# Side-chain swaps in a nanobody designed against a gammaproteobacterial heat-shock protein

The target was a heat-shock protein from Gammaproteobacteria, possibly a single domain of it.

Target sequence: MHKPYFEPLVIQDQTYCLNHLNPFQLVLPSERARKDLRIHVRFTNHAFTSAYDAAAHDPAYPIIMDHGGRPRSFCELRYTLSHTLPGVISGFTHPATKVHQTAAQRNWAHVTQIETPKGPYYVFFELRRARKEDRHLQDLHLVVESAYPQDPSMPIPQLSGRMAFGLLCSKVYAGEPVSTRR

Starting nanobody, numbered sequentially along the chain: QVQLVESGGGLVQAGGSLRLACIASGRTLDLNVVAWFRQAPGKEREFVAAILWLVGVAYYGESVKGRFTISRDNAKNTVYLQMNRLKPEDTAVYFCAARELGEHPGRRPEDFDFWGQGTQVTVSS

In silico complex, binder last:
């Protein structure tokens, strides 16, 4: 038995397991890097929470703090959809997978094929070269920053362009520019 | 709109088992919670069990935990309630209900938008 990365949540006498969000490794062959790139994948608790709203929060439910100390609310919809995330991320190794650069330029988005009544399920992630002290273990870190259905009646995230995920990984590994702008 | 039809109710001896079915039609249940409630004469509707359709994650009321199992069959658009070690106190009309997934897990009857007609379960001593 291995220790879960996120402890189970107990809400109104029911346990919500989160072990589907344990970190894992992807391996991506890269001709450009002349090696198989080892990608460490982890998730933030934004994968199963939404922003805390004191006016709408039911005090019977826990307040969950993110890494920045900001309050979050458990979201049943996001929790349910988060069960698809390991499969979605594992599919990034497919050569046809494209990802979109966001306005922040370090952050990337993937529009999944999962449709919801509230819009397509988007996955937002950051990709960085592993720090020098960690390079014996992995080449890249992928952090899923958030994932949620994007309501089509709301402003869509600003996306500046797209790149094949494999090319993105190779460029980040090599320290090359990753801009998708013309 | 979702339409729900229950079946499988009946008379059973204490200690016995029954399996209820709830067949859904209309729209897909992918982002729905399907639940069983029960109501004994003169009592309020009581939450029994629920399932998050997409992932099969189940919740149980305290009085049935360990004895009842909720499950789904995606191909048949059907939710089952397997009821084991039945007691006379389990005698009730059992209702299937559905709601959309949202931020909070709702287990009260008023949280559910669609209801079946109910099926009678009677457990004799």
């Amino acid at each position: 038995m291995h220790k879960p990365y996120f402890e189970p949540l107990v809400i109104q006498d029911q346990t919500y397991c989160l072990n589907h969000l344990n970190p894992f490794q992807l391996v991506l062959p890269s001709e450009r890097a002349r090696k198989d790139l080892r990608i460490h994948v982890r998730f933030t608790n934004h994968a199963f929470t939404s922003a805390y709203d004191a006016a709408a929060h039911d005090p019977a439910y826990p307040i969950i703090m993110d890494h920045g100390g900001r309050p979050r609310s458990f979201c049943e919809l996001r929790y349910t959809l988060s069960h698809t995330l390991p499969g979605v991320i594992s599919g990034f190794t497919h050569p046809a997978t494209k990802v979109h650069q966001t306005a922040a330029q370090r952050n990337w988005a993937h529009v999944t094929q999962i449709e919801t009544p509230k819009g397509p399920y988007y996955v937002f992630f950051e990709l960085r070269r592993a720090r020098k002290e960690d390079r014996h273990l992995q080449d890249l870190h992928l952090v899923v920053e958030s994932a949620y259905p994007q309501d089509p009646s709301m402003p869509i995230p600003q996306l500046s362009g797209r790149m094949a995920f494999g090319l993105l990984c190779s460029k980040v590994y090599a320290g090359e520019p990753v801009s998708t702008r013309r | 709109q979702v339409q729900l039809v229950e079946s499988g109710g009946g008379l059973v001896q204490a200690g016995g088992s029954l399996r209820l079915a709830c067949i859904a039609s209309g729209r897909t249940l992918d982002l729905n919670v399907v639940a069983w409630f029960r109501q004994a004469p003169g009592k309020e509707r009581e939450f029994v069990a629920a399932i998050l359709w997409l992932v099969g994650v189940a919740y149980y009321g305290e009085s049935v935990k360990g004895r009842f199992t909720i499950s789904r069959d995606n191909a048949k658009n059907t939710v089952y309630l397997q009821m084991n070690r039945l007691k006379p106190e389990d005698t009730a009309v059992y209702f299937c209900a559905a709601r959309e997934l949202g931020e909070h897990p709702g287990r009260r009857p008023e949280d559910f938008d669609f209801w079946g007609q109910g099926t009678q379960v009677t457990v004799s001593s």

All structures and binding changes were computed from predicted interfaces, and none was measured.

## 1. R107L

Binder Arg107, in CDR3, hydrogen-bonded to the backbone of target Gln12 and lay against Gln14. According to the prediction, R107L made the binder far worse at holding the target. The variant could not be placed reliably. Leucine has no side-chain donor and probably could not replace arginine's long polar reach.

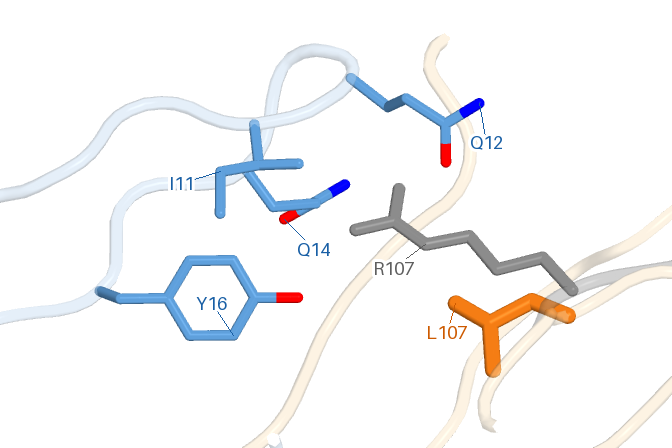
R107L overlaid on the parent's pose near target Gln12 and Gln14, with the old side chain gray, the new one orange and target residues blue. These views use one predicted model apiece and draw its polar contacts as dashes; some don't hold up in repeat predictions, and the text doesn't count them.

## 2. R99T

Binder Arg99, in CDR3, formed a salt bridge with target Glu76. Grafting R99T onto the parent sequence greatly loosened its predicted grip. No dependable binding geometry emerged, probably because threonine is too short to reach the carboxylate and has no charge to offset it.

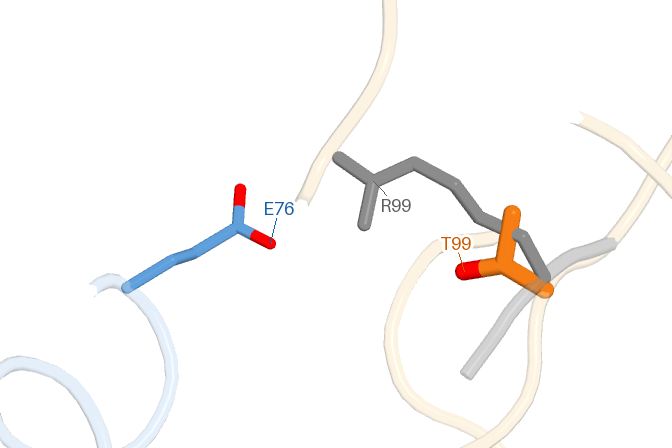
R99T overlaid on the parent's pose beside target Glu76.

## 3. G102Y

The backbone of binder Gly102, in CDR3, hydrogen-bonded to the backbones of target Glu76 and Leu77. The G102Y change hurt predicted binding. Tyr102 still bonded to both residues through its main chain, so the contacts did not explain the decline. A side chain may have strained this closely fitted turn.

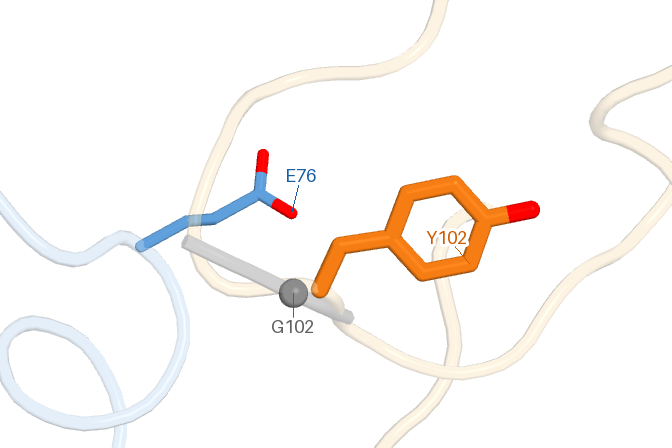
G102Y beside target Glu76.

## 4. L52W

Binder Leu52, in CDR2, rested against target Glu76 and Tyr79. When L52W was tried, modelled binding dropped sharply. The complex had no trustworthy arrangement, suggesting that the indole was too large for the space beside the target helix.

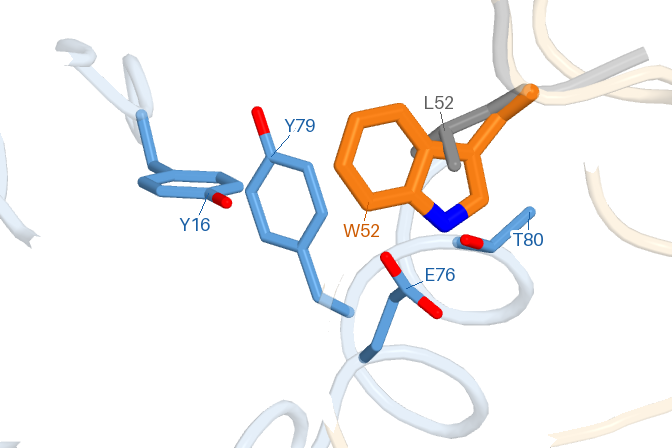
L52W overlaid on the parent's pose near target Tyr16, Glu76, Tyr79 and Thr80.

## 5. R99L

This swap put leucine in place of binder Arg99, the salt-bridge partner of target Glu76. With R99L, the binder was predicted to bind much less readily. Its placement was again uncertain. Neither a small polar nor a hydrophobic residue substituted for arginine, which pointed to the charge pair as the likely requirement.

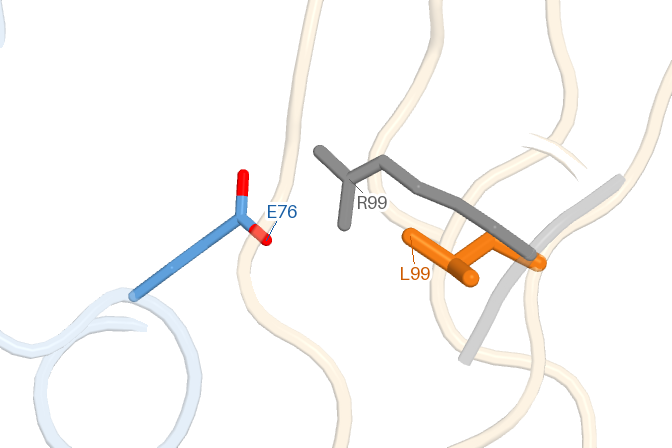
R99L overlaid on the parent's pose beside target Glu76.

## 6. P105R

Binder Pro105, in CDR3, nestled against target Tyr61, Phe74 and Glu76, and its backbone hydrogen-bonded to Tyr61. Carrying P105R, the binder formed a far weaker predicted interaction than the parent sequence. No credible complex was obtained. A long, charged side chain probably fitted this largely aromatic pocket poorly, even with Glu76 nearby.

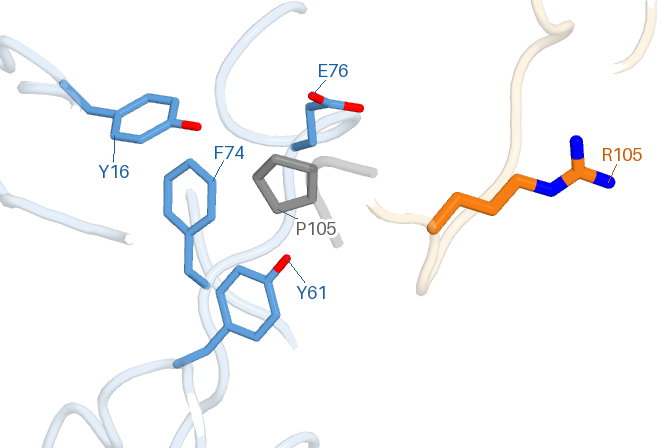
P105R overlaid on the parent's pose among target Tyr16, Tyr61, Phe74 and Glu76.

## 7. D113E

Binder Asp113, late in CDR3, made no persistent contact with the target. According to the prediction, D113E made the binder better at holding the target, and the variant became the parent sequence. Glu113 also lacked a lasting contact, leaving the gain unexplained, although an indirect effect on the loop was possible.

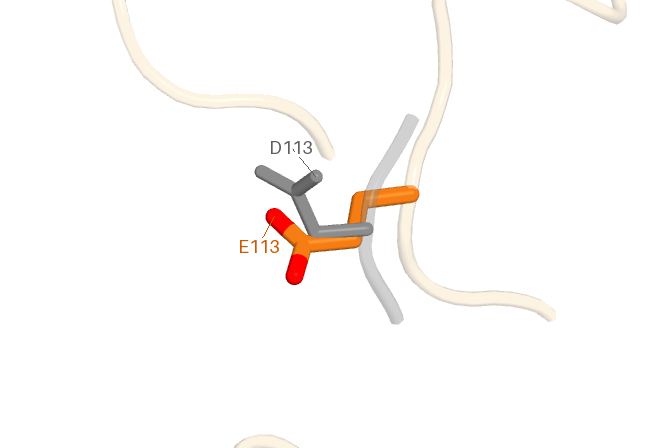
D113E, with no target residue close enough to be drawn.

## 8. P105D and R107Y

In the new parent sequence, binder Pro105 touched target Tyr16, Tyr61, Phe74 and Glu76, while binder Arg107 touched target Gln14. Grafting on P105D and R107Y greatly loosened the predicted grip. The binder's position was unresolved. Aspartate may have put an unfavorable charge beside Glu76, and tyrosine may have lacked arginine's flexible reach, but their effects could not be separated.

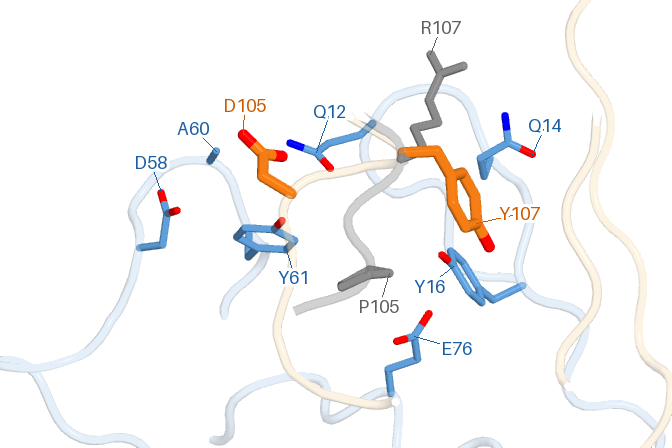
P105D and R107Y overlaid on the parent's pose near target Gln12, Gln14, Tyr16, Tyr61 and Glu76.

## 9. Y59R

Binder Tyr59, in CDR2, lay against target Tyr16. The Y59R change hurt modelled binding. Arg59 touched target Gln14 and Tyr16, but binder Leu52 lost contact with target Thr80, and binder Arg107 with Gln14. An aromatic ring probably supported this patch better than a flexible cation close to Arg107.

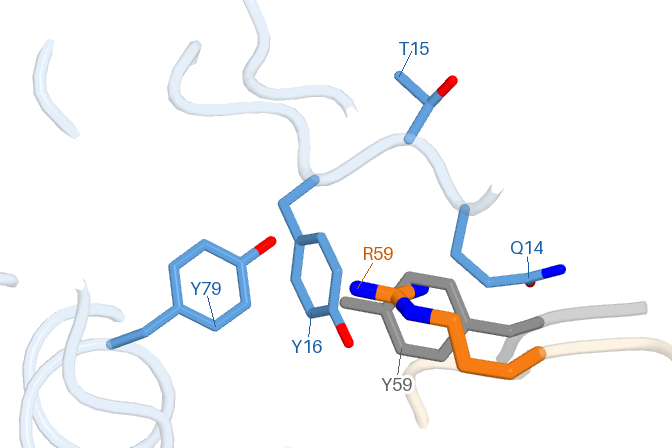
Y59R near target Gln14, Thr15, Tyr16 and Tyr79.

## 10. L101Q

Binder Leu101, in CDR3, sat against Glu76, Leu77 and Thr80 of the target helix. When L101Q was tried, computed binding fell steeply. The variant had no well-defined docking position. Glutamine is similar in size, so the likely cause was a polar amide on a surface suited to hydrophobic contact.

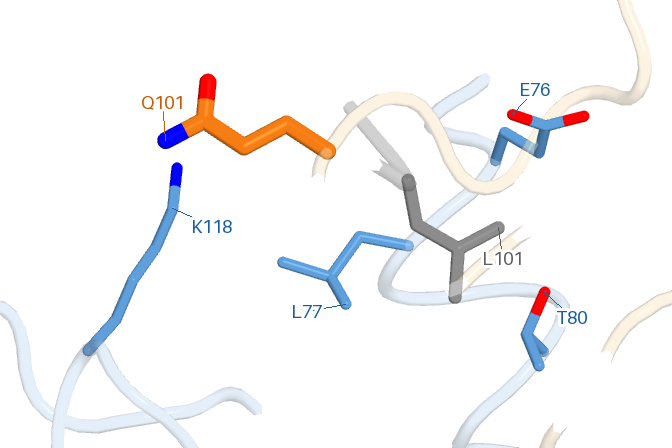
L101Q overlaid on the parent's pose near target Glu76, Leu77 and Thr80.

## 11. V55E

Binder Val55, in CDR2, touched target His83. With V55E, the binder was expected to bind much less readily. No reliable complex formed in the model. Burying a carboxylate against the helix probably cost more than any pairing with histidine could repay.

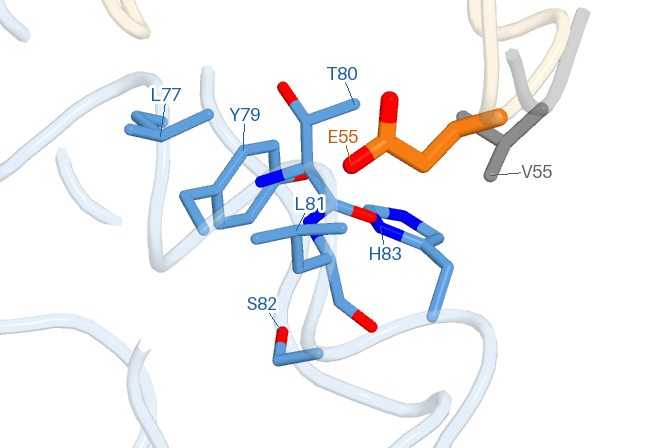
V55E overlaid on the parent's pose near target Tyr79, Thr80 and His83.

## 12. E103D

Binder Glu103, in CDR3, hydrogen-bonded to target Ser50, touched Cys75 and made a main-chain hydrogen bond with the backbone of Glu76. Carrying E103D, the binder formed a predicted interaction that roughly matched that of the parent sequence, and the swap was not kept. Asp103 retained only the main-chain bond, suggesting that the other contacts contributed little.

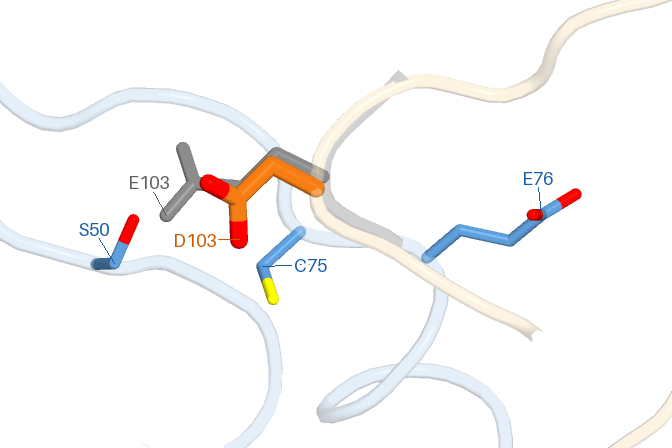
E103D near target Ser50, Cys75 and Glu76.

## 13. L31T and P105I

Binder Leu31, in CDR1, touched target Leu77, Thr116 and Pro117, while binder Pro105 occupied the pocket of target Tyr16, Tyr61, Phe74 and Glu76. According to the prediction, L31T with P105I made the binder about as good at holding the target as before, and the parent sequence stayed unchanged.

Thr31 kept target Thr116 and Pro117 but lost Leu77. Ile105 kept the pocket contacts, reached target Ile11 and hydrogen-bonded to Tyr61 through its backbone. Binder Gly102 lost its bond to the backbone of target Glu76. The pocket appeared to accept another nonpolar residue, although opposing effects of the swaps could have cancelled.

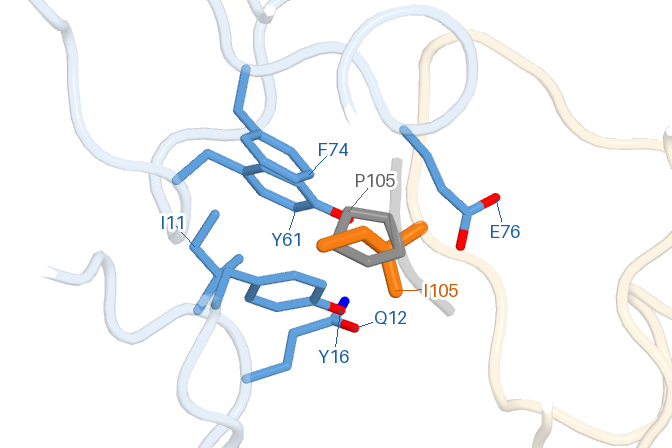
P105I among target Ile11, Tyr16, Tyr61, Phe74 and Glu76.

## 14. L31F

Binder Leu31 lay between target Leu77 and the loop residues Thr116 and Pro117. Grafting L31F onto the parent sequence improved its predicted grip, and the swap was carried forward. Phe31 gave up Leu77 but extended along the target loop from Ile114 through Pro117. The broader ring probably covered more of this surface.

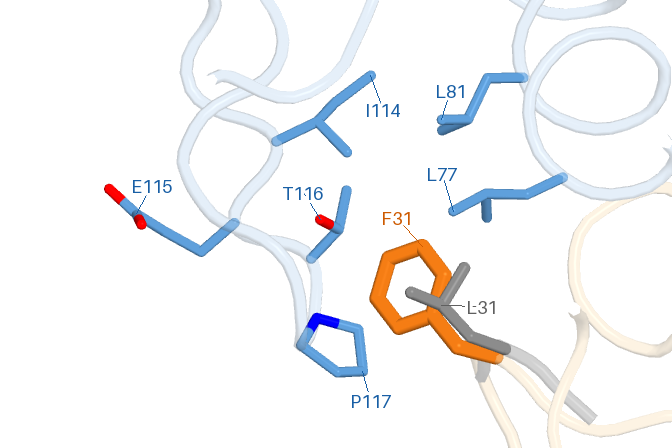
L31F near target Leu77 and the loop from Ile114 to Pro117.

## 15. L52E and G102N

Binder Leu52 touched target Tyr79 and Thr80, while binder Gly102 bonded to the backbones of target Glu76 and Leu77. The combined L52E and G102N change badly hurt predicted binding. Glu52 hydrogen-bonded to Thr80 but brought a negative charge close to Glu76. Asn102 still bonded to Glu76 and Leu77 through its main chain, and binder Glu103 gained contact with target Cys75. Charge repulsion was a plausible cause, though losing the glycine may also have contributed.

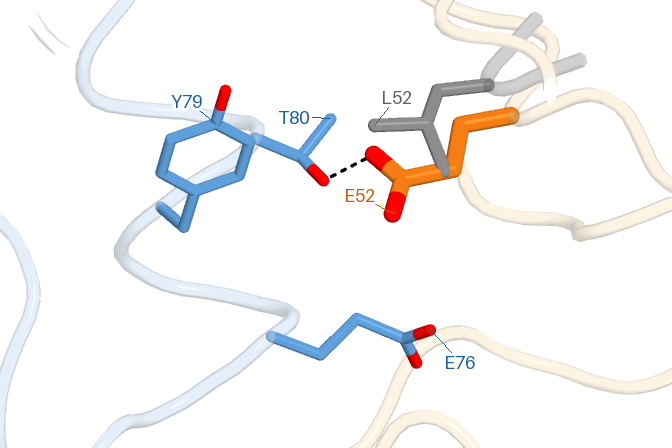
L52E near target Glu76, Tyr79 and Thr80.

## 16. Y59F and E103G

Binder Tyr59 touched target Gln14 and Tyr16, while binder Glu103 contacted the target only through its backbone bond with Glu76. When Y59F and E103G were tried together, modelled binding rose, and both were kept.

Phe59 and Gly103 preserved those contacts. Binder Gly102 gained a backbone hydrogen bond to target Glu76, and binder His104 gained contact with target His57 and a hydrogen bond to the backbone of Asp58. The tyrosine hydroxyl appeared dispensable, and glycine may have let CDR3 settle closer, but neither swap was tested alone.

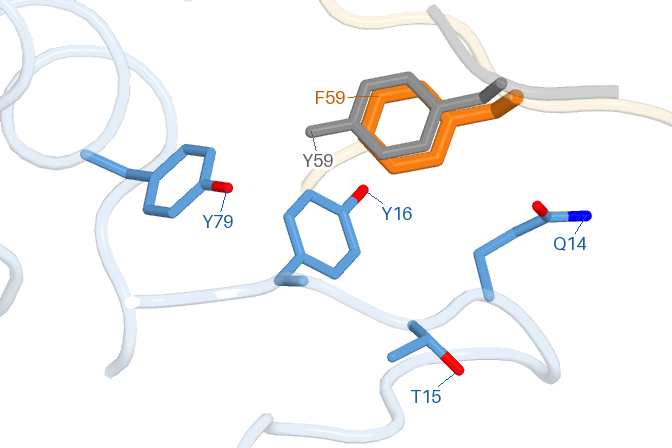
Y59F near target Gln14, Thr15, Tyr16 and Tyr79.

## Final design and preferences of the target

The best design carried L31F, Y59F, E103G and D113E. It was predicted to bind far better than the starting nanobody, with a confidently modelled interface.

Final sequence: QVQLVESGGGLVQAGGSLRLACIASGRTLDFNVVAWFRQAPGKEREFVAAILWLVGVAFYGESVKGRFTISRDNAKNTVYLQMNRLKPEDTAVYFCAARELGGHPGRRPEDFEFWGQGTQVTVSS

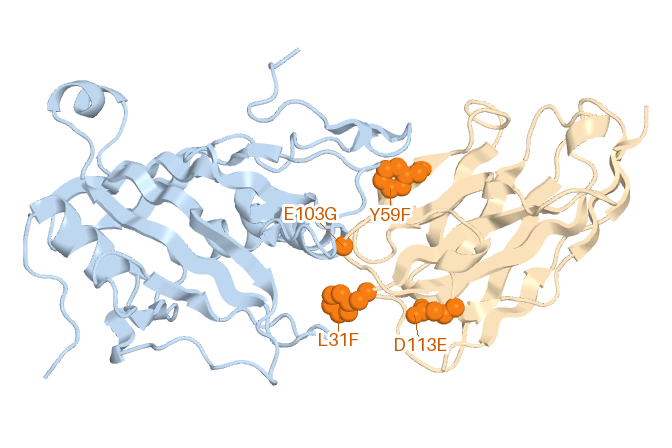
The final complex, with the target pale blue, the binder pale orange and side chains that differ from the start shown as orange spheres.

The predictions favored a CDR3 built around target Glu76. Binder Arg99 supplied the salt bridge, and Gly102 and Gly103 supplied main-chain hydrogen bonds. Glycine was preferred at position 102, whereas position 103 did not need its side chain. Binder Arg107 provided polar contacts to the target segment from Ile11 to Tyr16.

Around this core, the predictions favored nonpolar side chains: binder Leu52, Val55 and Leu101 against the target helix, and proline, or possibly isoleucine, at position 105 in the aromatic pocket. Phenylalanine suited binder position 31, against the target's Pro117 loop, and an aromatic ring suited position 59, against target Tyr16. Glutamate was preferred at binder position 113 for no evident structural reason.

The predictions disfavored replacing either interface arginine, adding bulk at binder positions 52 or 102, and putting charged or amide side chains into the nonpolar contacts. Acidic side chains directed toward target Glu76 also appeared unfavorable, although they were tested only alongside other swaps.